Q: What is the starting design, and how does it sit on its target?

A: It is an antibody Fv directed at a PH domain-containing protein from Intramacronucleata.

Target: MIMKEGWIFKRSRYLQQWKKRYAVLTKDHLLTFREKGTYINPTEAIKMDVCSTVKSSDDEINKEFSFKLDIAGTTFFFYAESYEEKEGWIGALGRSMIKPSIMIDEAFDNEYM

Starting design: VH: QVQLQQSGAELVRPGTSVKVSCKASGYNFKKGFMEWIKQRPGQGLEWIGVIYVKKGVTNYNEKFRVKATLTADKSSSTAYMQLSSLTSDDSAVYFCARGGALYWGQGTLVTVSA VL: DIVMTQAAPSVPVTPGESVSISCRSSKSLVDSKGRTELFWFLQRPGQSPQVLIYRNTKRVSGVPDRFSGSGSGTAFTLRISRVEAEDVGVYYCMQYLEFPLTFGSGTRLEIK

This is the structural model for those sequences.
């Protein structure tokens, strides 16, 4: 099931160049592609259950409508075409990082398990 | 010992807003979840939503997505729920609960009266 | 949204006897790891709800063993043996499988 999809810009990790990518968010992954509709050979496949933070990054990297996604030791940066699209992506990504099972495991692993 | 202390009862007029607080102690608030639940007098429980404090994100029951806004202040270990455009249907006891609902606040009565 | 149904609004019981409270869900509550994300709560008069059973069968620490949960997929039962006066209150089932989290309508336990 696709939670959100659309074109965004993703910053390359080493050269820090902005590349246009077609992003597809499922319940479990954020996938990016060079082309719309193929769903094969993603340029990134990011598991949402290992992500720790999604937030605005406009001031952090001086890029309008940007946001970041933190994963153990790695940060991915993106920007959208508008403030509305940026907030839509942050919301959708945040919802995919919250599962009831994670909440229950945290509550009962730390206290009574 | 986990404790959730909610702010006191509110008597408010229709069309206004109210902000209920829930102060947490005895666990790592900054990395946890806080759920909010509504209970009208003599009636059952409705889940409003959750805030994941660690990641700064929320998930709302669609019924409450416009009515309620969930926030948290990590420095004071306090979660907040703001209810907007109050009507008599919003008169209820509101509970905060640590994620997984093992620990609940004592409830905050909100009464909306003309 | 997952609908949780508690068909009985109340159940009378004589102290010392056993009672069962039923709950049904509109879809299976079994997750991909085989866990059944069904919780049981008790709300005593004038108090906040408290969880008794999590993940269908697991008793929260401090809850007496006369409380037990059972059931499968979409049909669940809370059994209370040797009912005591302190067991009076409203029992809710709740699913924790997917957001929005949803409660049953509640079953009031009444002592005859």
């Amino acid at each position: 099931m696709i939670m959100k999809e659309g074109w965004i810009f993703k910053r390359s990790r080493y050269l820090q160049q902005w590349k246009k990518r077609y992003a597809v968010l499922t319940k479990d992954h954020l996938l990016t592609f060079r082309e719309k509709g193929t769903y094969i050979n993603p340029t990134e496949a990011i598991k949402m259950d290992v992500c720790s933070t999604v937030k605005s990054s406009d001031d952090e990297i001086n890029k309008e409508f940007s946001f970041k996604l933190d994963i153990a030791g790695t940060t991915f940066f993106f920007y959208a075409e508008s403030y509305e699209e940026k907030e839509g992506w942050i919301g959708a990504l945040g919802r995919s990082m919250i599962k009831p099972s994670i909440m229950i495991d945290e509550a009962f692993d730390n206290e009574y398990m | 010992q986990v404790q959730l202390q909610q702010s006191g009862a509110e008597l408010v007029r229709p069309g206004t807003s109210v902000k209920v607080s829930c102060k947490a102690s005895g666990y790592n608030f900054k990395k946890g979840f806080m759920e909010w639940i509504k209970q009208r007098p003599g009636q059952g429980l409705e889940w409003i939503g959750v805030i994941y404090v660690k990641k700064g994100v929320t998930n709302y029951n669609e019924k409450f997505r416009v009515k309620a806004t969930l926030t948290a202040d990590k420095s004071s270990s306090t979660a907040y729920m703001q209810l907007s455009s109050l009507t008599s249907d919003d008169s209820a006891v509101y509970f905060c609960a640590r994620g997984g609902a093992l620990y609940w606040g004592q409830g905050t009565l909100v009464t909306v009266s003309a | 949204d997952i609908v949780m149904t508690q068909a009985a609004p109340s159940v009378p019981v004589t102290p010392g006897e056993s009672v069962s409270i039923s709950c049904r869900s509109s879809k299976s509550l079994v997750d991909s790891k085989g866990r059944t994300e069904l919780f049981w709560f008790l709300q005593r008069p004038g108090q906040s709800p408290q969880v008794l059973i999590y993940r269908n069968t697991k008793r929260v620490s401090g809850v007496p063993d006369r409380f037990s949960g059972s059931g499968s997929g979409t049909a669940f039962t809370l059994r209370i043996s040797r009912v005591e006066a302190e067991d009076v209150g409203v029992y809710y089932c709740m699913q924790y499988l997917e957001f929005p989290l949803t409660f049953g309508s509640g079953t009031r336990l009444e002592i005859k």

Every structure and outcome here is a computer prediction, not a measurement. Numbering runs sequentially along each chain. Binder residues carry VH or VL; the rest are the target's.

VH CDR-H2 lies against G94, M97 and I98, while both chains surround M103. VL covers I104 and F108, and VL R55 pairs with D105. This design is the first parent sequence, meaning the best so far, on which each variant is built.

Q: Would VH V57F with VH Y103W likely compromise the hold on the target?

A: Unlikely; the predicted hold stays about the same. VH F57 keeps G94 but trades I98 for R95, and VH W103 hydrogen-bonds to E111 where tyrosine rested against it. The exchanges seem to bring no net gain, and the parent sequence stands.

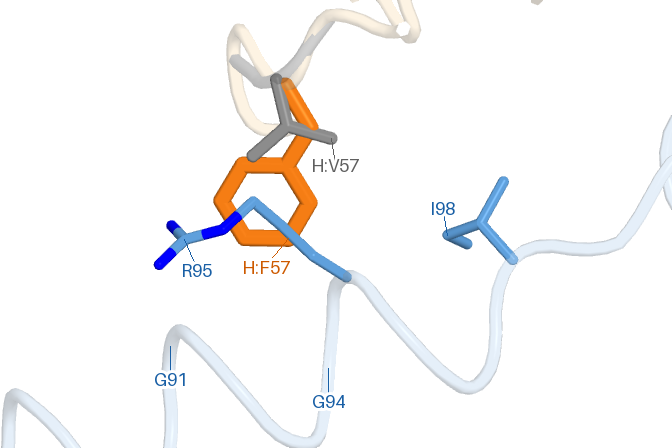
VH V57F near target G94, R95 and I98, with the old binder overlaid on the new pose; old side chains are gray, new ones orange and target residues blue. These views use one predicted model apiece and draw its polar contacts as dashes; the text follows the consensus of the predictions, so the two can differ.

Q: Is binding worse or better with VL Y96G?

A: Neither; predicted binding is about unchanged. The tyrosine lies against M103 and I104, whereas glycine only grazes P100 and I104. The contacts don't explain why losing the ring costs so little. The substitution is not kept.

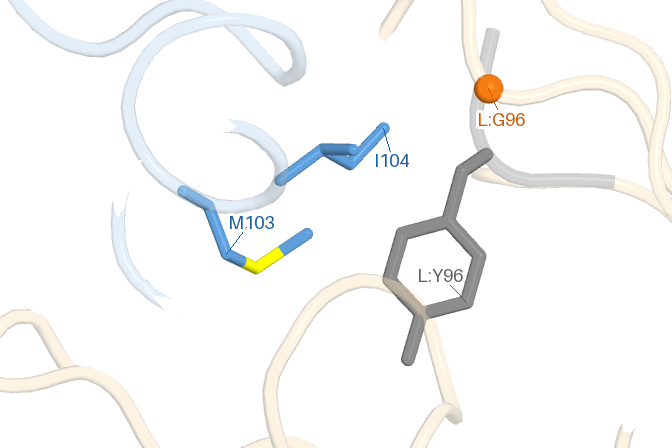
VL Y96G with target M103 and I104.

Q: Do VH K55V and VH T58W compromise binding relative to the parent sequence?

A: No, they roughly match it in the prediction. Valine gives up the lysine's hydrogen bond to the C51 backbone and its contacts with S52 and M97. VH position 58 only brushes R95 either way. VH F33 gains I98, perhaps compensating. Neither substitution carries forward.

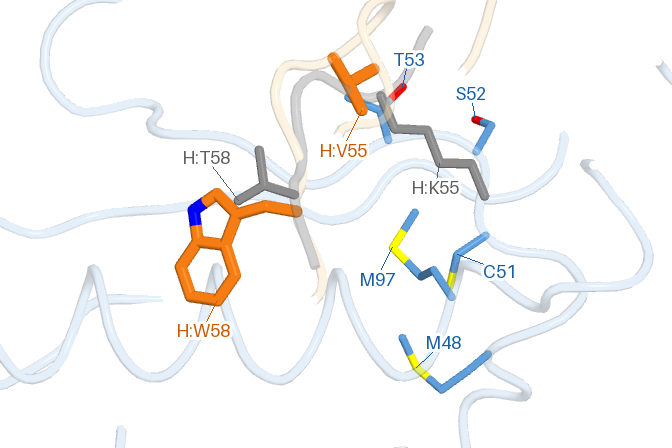
VH K55V and VH T58W with target C51, S52, T53 and M97.

Q: Do VH F33W and VH Y52S undermine what the parent sequence does well?

A: No, they build on it, with a large predicted gain. VH W33 keeps I102 and M103, adds I98, and hydrogen-bonds to E106, which phenylalanine cannot do. VH S52 largely gives up the tyrosine's contact with I98, possibly making room. VH K55 adds bonds to the D49 and M97 backbones, and VH V57 reaches M97. Credit can't be divided between the substitutions, and both enter the parent sequence.

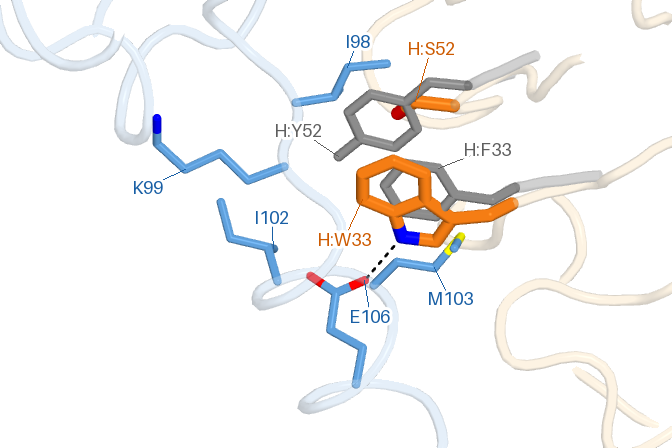
VH F33W and VH Y52S with target I98, I102, M103 and E106.

Q: VH Y103K with VL F39S: keep or toss?

A: Toss; predicted binding worsens. VH position 103 has no lasting contact before or after, but serine removes the VL F39 ring from I104 and F108. Uncovering that hydrophobic patch is the likelier cause, though it isn't tested alone. VH K55 also loses D49, and VH V57 loses M97.

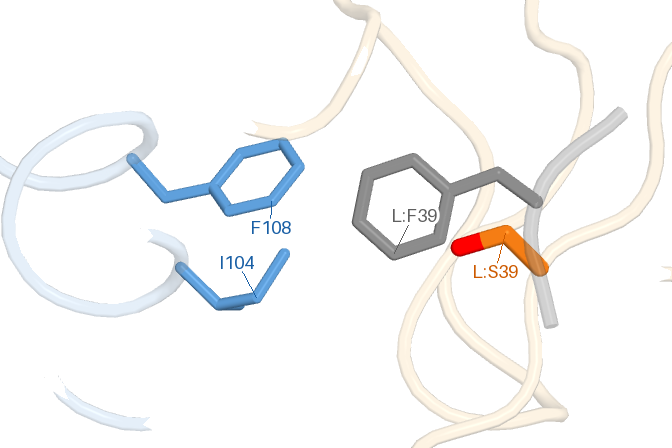
VL F39S with target I104 and F108.

Q: Would VH K54R with VH V57K likely compromise the hold?

A: Yes, the predicted hold weakens greatly. VH R54 merely skims E106, where lysine made no stable contact. VH K57 abandons the valine's contacts with G94, M97 and I98, and VH K55 loses its D49 bond. A charged side chain probably suits that nonpolar patch poorly, though either substitution could contribute.

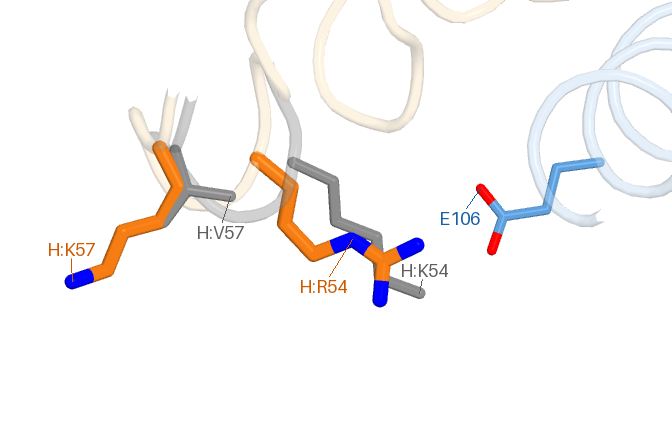
VH V57K and VH K54R with target E106, the old binder overlaid on the new pose.

Q: Is binding worse or better with VH W33H?

A: Better, by the prediction. Histidine retains M103 and the E106 hydrogen bond while releasing I98 and I102. VH V50 now meets I98 and M103, and VH S52 meets I98, although VL loses contacts at K99 and P100. The smaller ring plausibly lets its neighbours settle closer. VH H33 joins the parent sequence.

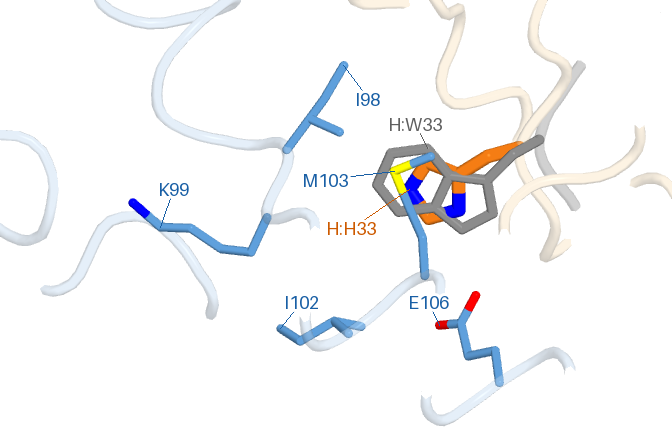
VH W33H with target I98, I102, M103 and E106.

Q: Does VH N59Y compromise binding relative to the parent sequence?

A: Yes, severely in the model. Tyrosine touches R95 just as asparagine does, but the bonds from VH H33 to E106 and VH K55 to C51 disappear, as does the VH V50 contact with I98. The substitution appears to disturb the surrounding fit.

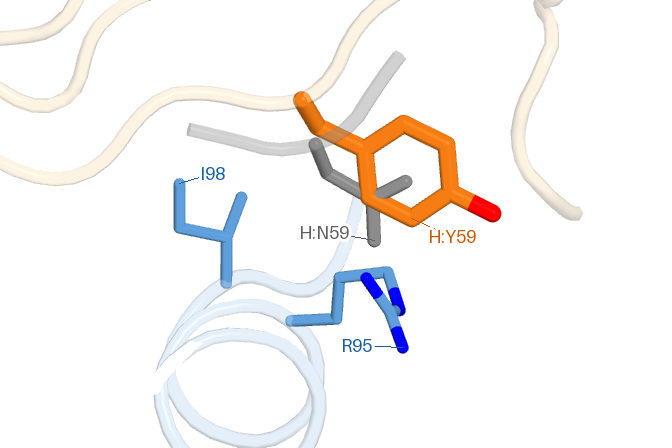
VH N59Y with target R95 and I98.

Q: Does VH N59T undermine what the parent sequence does well?

A: Yes, predicted binding falls sharply. Threonine also touches R95, and the contacts don't explain the drop. Since a small replacement fares as poorly as a large one, bulk alone is an unlikely reason; asparagine's particular shape or amide may matter.

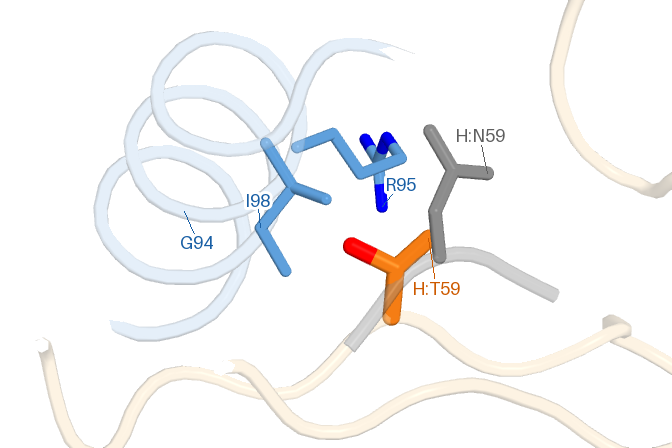
VH N59T with target G94, R95 and I98.

Q: VH V57K with VH T58Q: keep or toss?

A: Toss; predicted binding is far worse. In the parent sequence, VH V57 covers G94, M97 and I98, with VH T58 at the fringe. The variant yields no reliable docking, so its contacts can't be read. Both variants containing VH V57K fare badly, which casts suspicion on the lysine without isolating it.

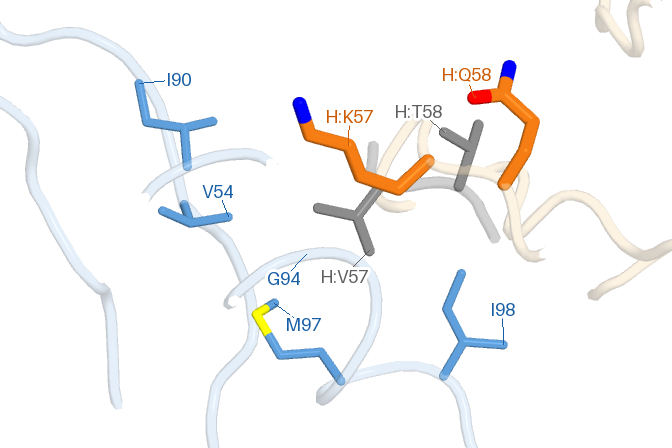
VH V57K and VH T58Q with target G94, M97 and I98.

Q: Would VH G99S with VL F99Y likely compromise the hold?

A: Yes, the expected hold is much weaker. Serine presses on M103, which glycine only approached, and tyrosine adds K99 to the phenylalanine's I98, P100 and M103. The binder shifts: VH K54 gains a salt bridge to E106, but VH V50 and VH S52 lose I98. The added atoms may crowd a snug region.

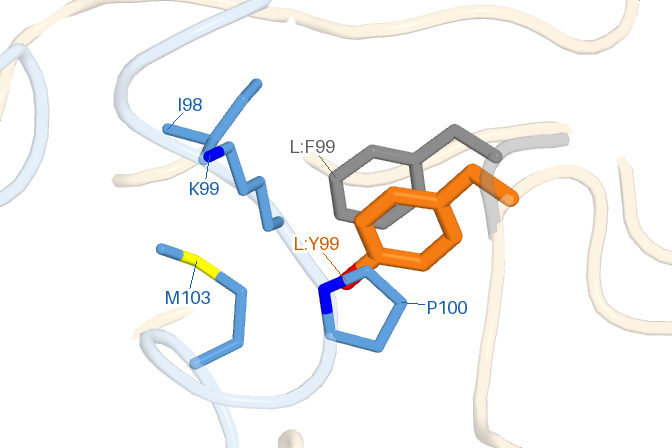
VL F99Y with target I98, K99, P100 and M103.

Q: Is binding worse or better with VL S61W?

A: Neither; computed binding is about level. Serine just brushes Y112, and tryptophan finds no lasting partner, so the parent sequence stays.

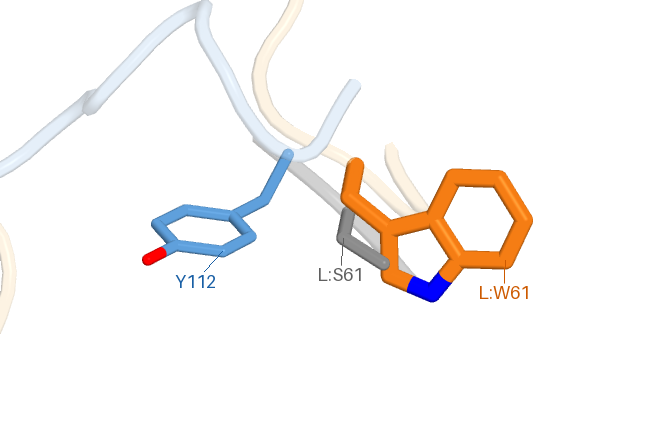
VL S61W with target Y112.

Q: Does VL S61H compromise binding relative to the parent sequence?

A: No, it is predicted to roughly match it. Histidine also loses the faint Y112 contact, suggesting that this edge position contributes little. Serine stays.

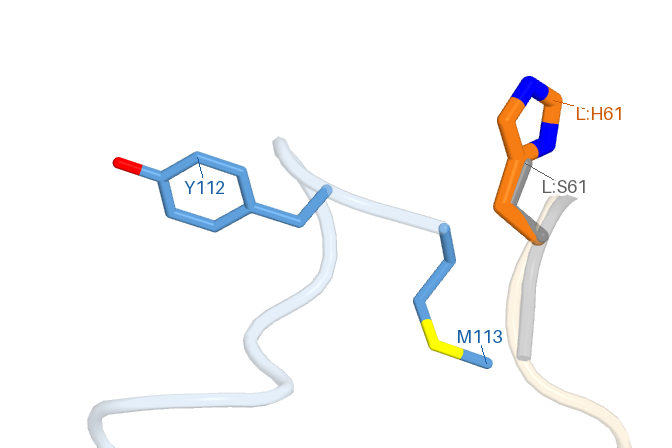
VL S61H with target Y112 and M113.

Q: Do VL R55Y and VL F99W undermine what the parent sequence does well?

A: Yes, the predicted loss is large. Tyrosine keeps I104 but forfeits the D105 salt bridge, though VL K33 picks one up. Tryptophan adds K99 and a bond to the I98 backbone, yet VH V50 loses I98 and M103, and VH V57 loses M97. As in the VL F99Y variant, new contacts seem to come at the expense of the central fit, though neither substitution is isolated.

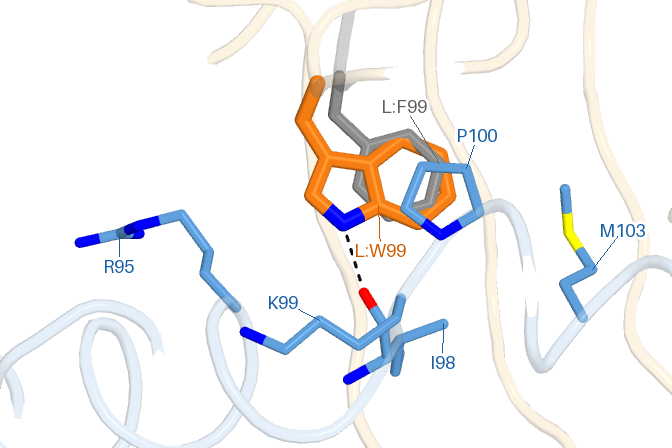
VL F99W with target I98, K99, P100 and M103.

Q: VH K55S: keep or toss?

A: Toss; modelled binding worsens greatly. Lysine bonds to the D49, C51 and M97 backbones, and short serine reaches none of them. VH V50, VH V57 and VH N59 lose contacts too. VH K55V was tolerated alongside VH T58W, but before the D49 and M97 bonds formed, so the lysine's importance probably depends on the surrounding fit.

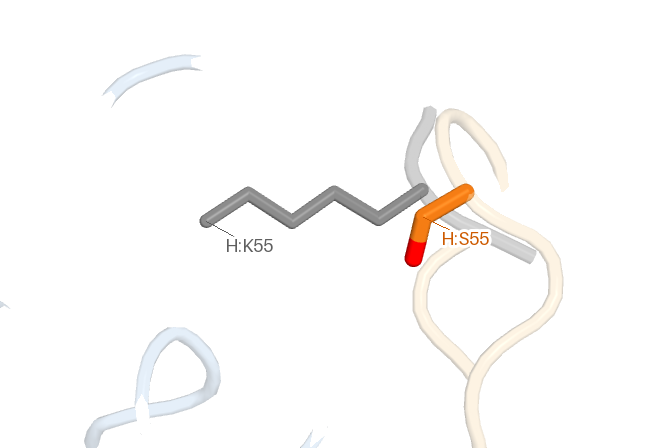
VH K55S, with the old binder overlaid on the new pose and no target residue close enough to draw.

Q: Which design comes out best overall?

A: The one carrying VH F33H and VH Y52S. It is predicted to bind far better than the start, with moderate confidence in the interface.

Final design: VH: QVQLQQSGAELVRPGTSVKVSCKASGYNFKKGHMEWIKQRPGQGLEWIGVISVKKGVTNYNEKFRVKATLTADKSSSTAYMQLSSLTSDDSAVYFCARGGALYWGQGTLVTVSA VL: DIVMTQAAPSVPVTPGESVSISCRSSKSLVDSKGRTELFWFLQRPGQSPQVLIYRNTKRVSGVPDRFSGSGSGTAFTLRISRVEAEDVGVYYCMQYLEFPLTFGSGTRLEIK

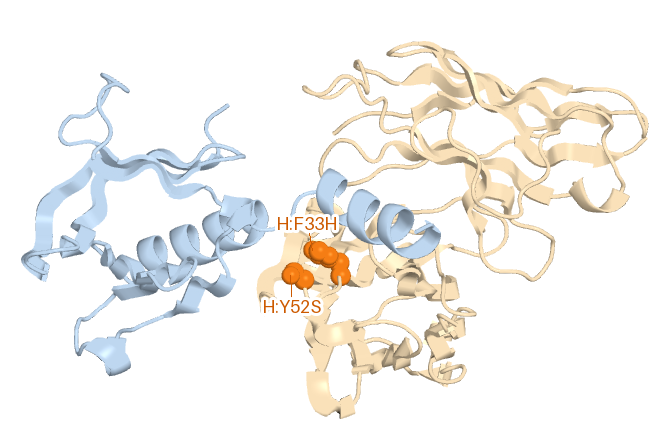
The final complex, with the target pale blue, the binder pale orange and side chains that differ from the start as orange spheres.

Q: What does this target want from a binder?

A: The predictions favor a close fit around I98 and M103. That means a compact ring at VH 33 that can hydrogen-bond to E106, with small VH V50 and VH S52 beside it. They favor lysine at VH 55 reaching the target backbone, a nonpolar residue at VH 57, and asparagine at VH 59 by R95. On the VL side, they favor keeping F39 over I104 and F108, R55 paired with D105, and F99 against P100, though the evidence comes from paired substitutions.

They disfavor shortening VH K55 in this fit or replacing VH N59 and, less certainly, charging VH 57 or enlarging VL F99. Aromatic rings at VL 61 offer no predicted benefit, and extra contacts seem not to help when they displace the central ones.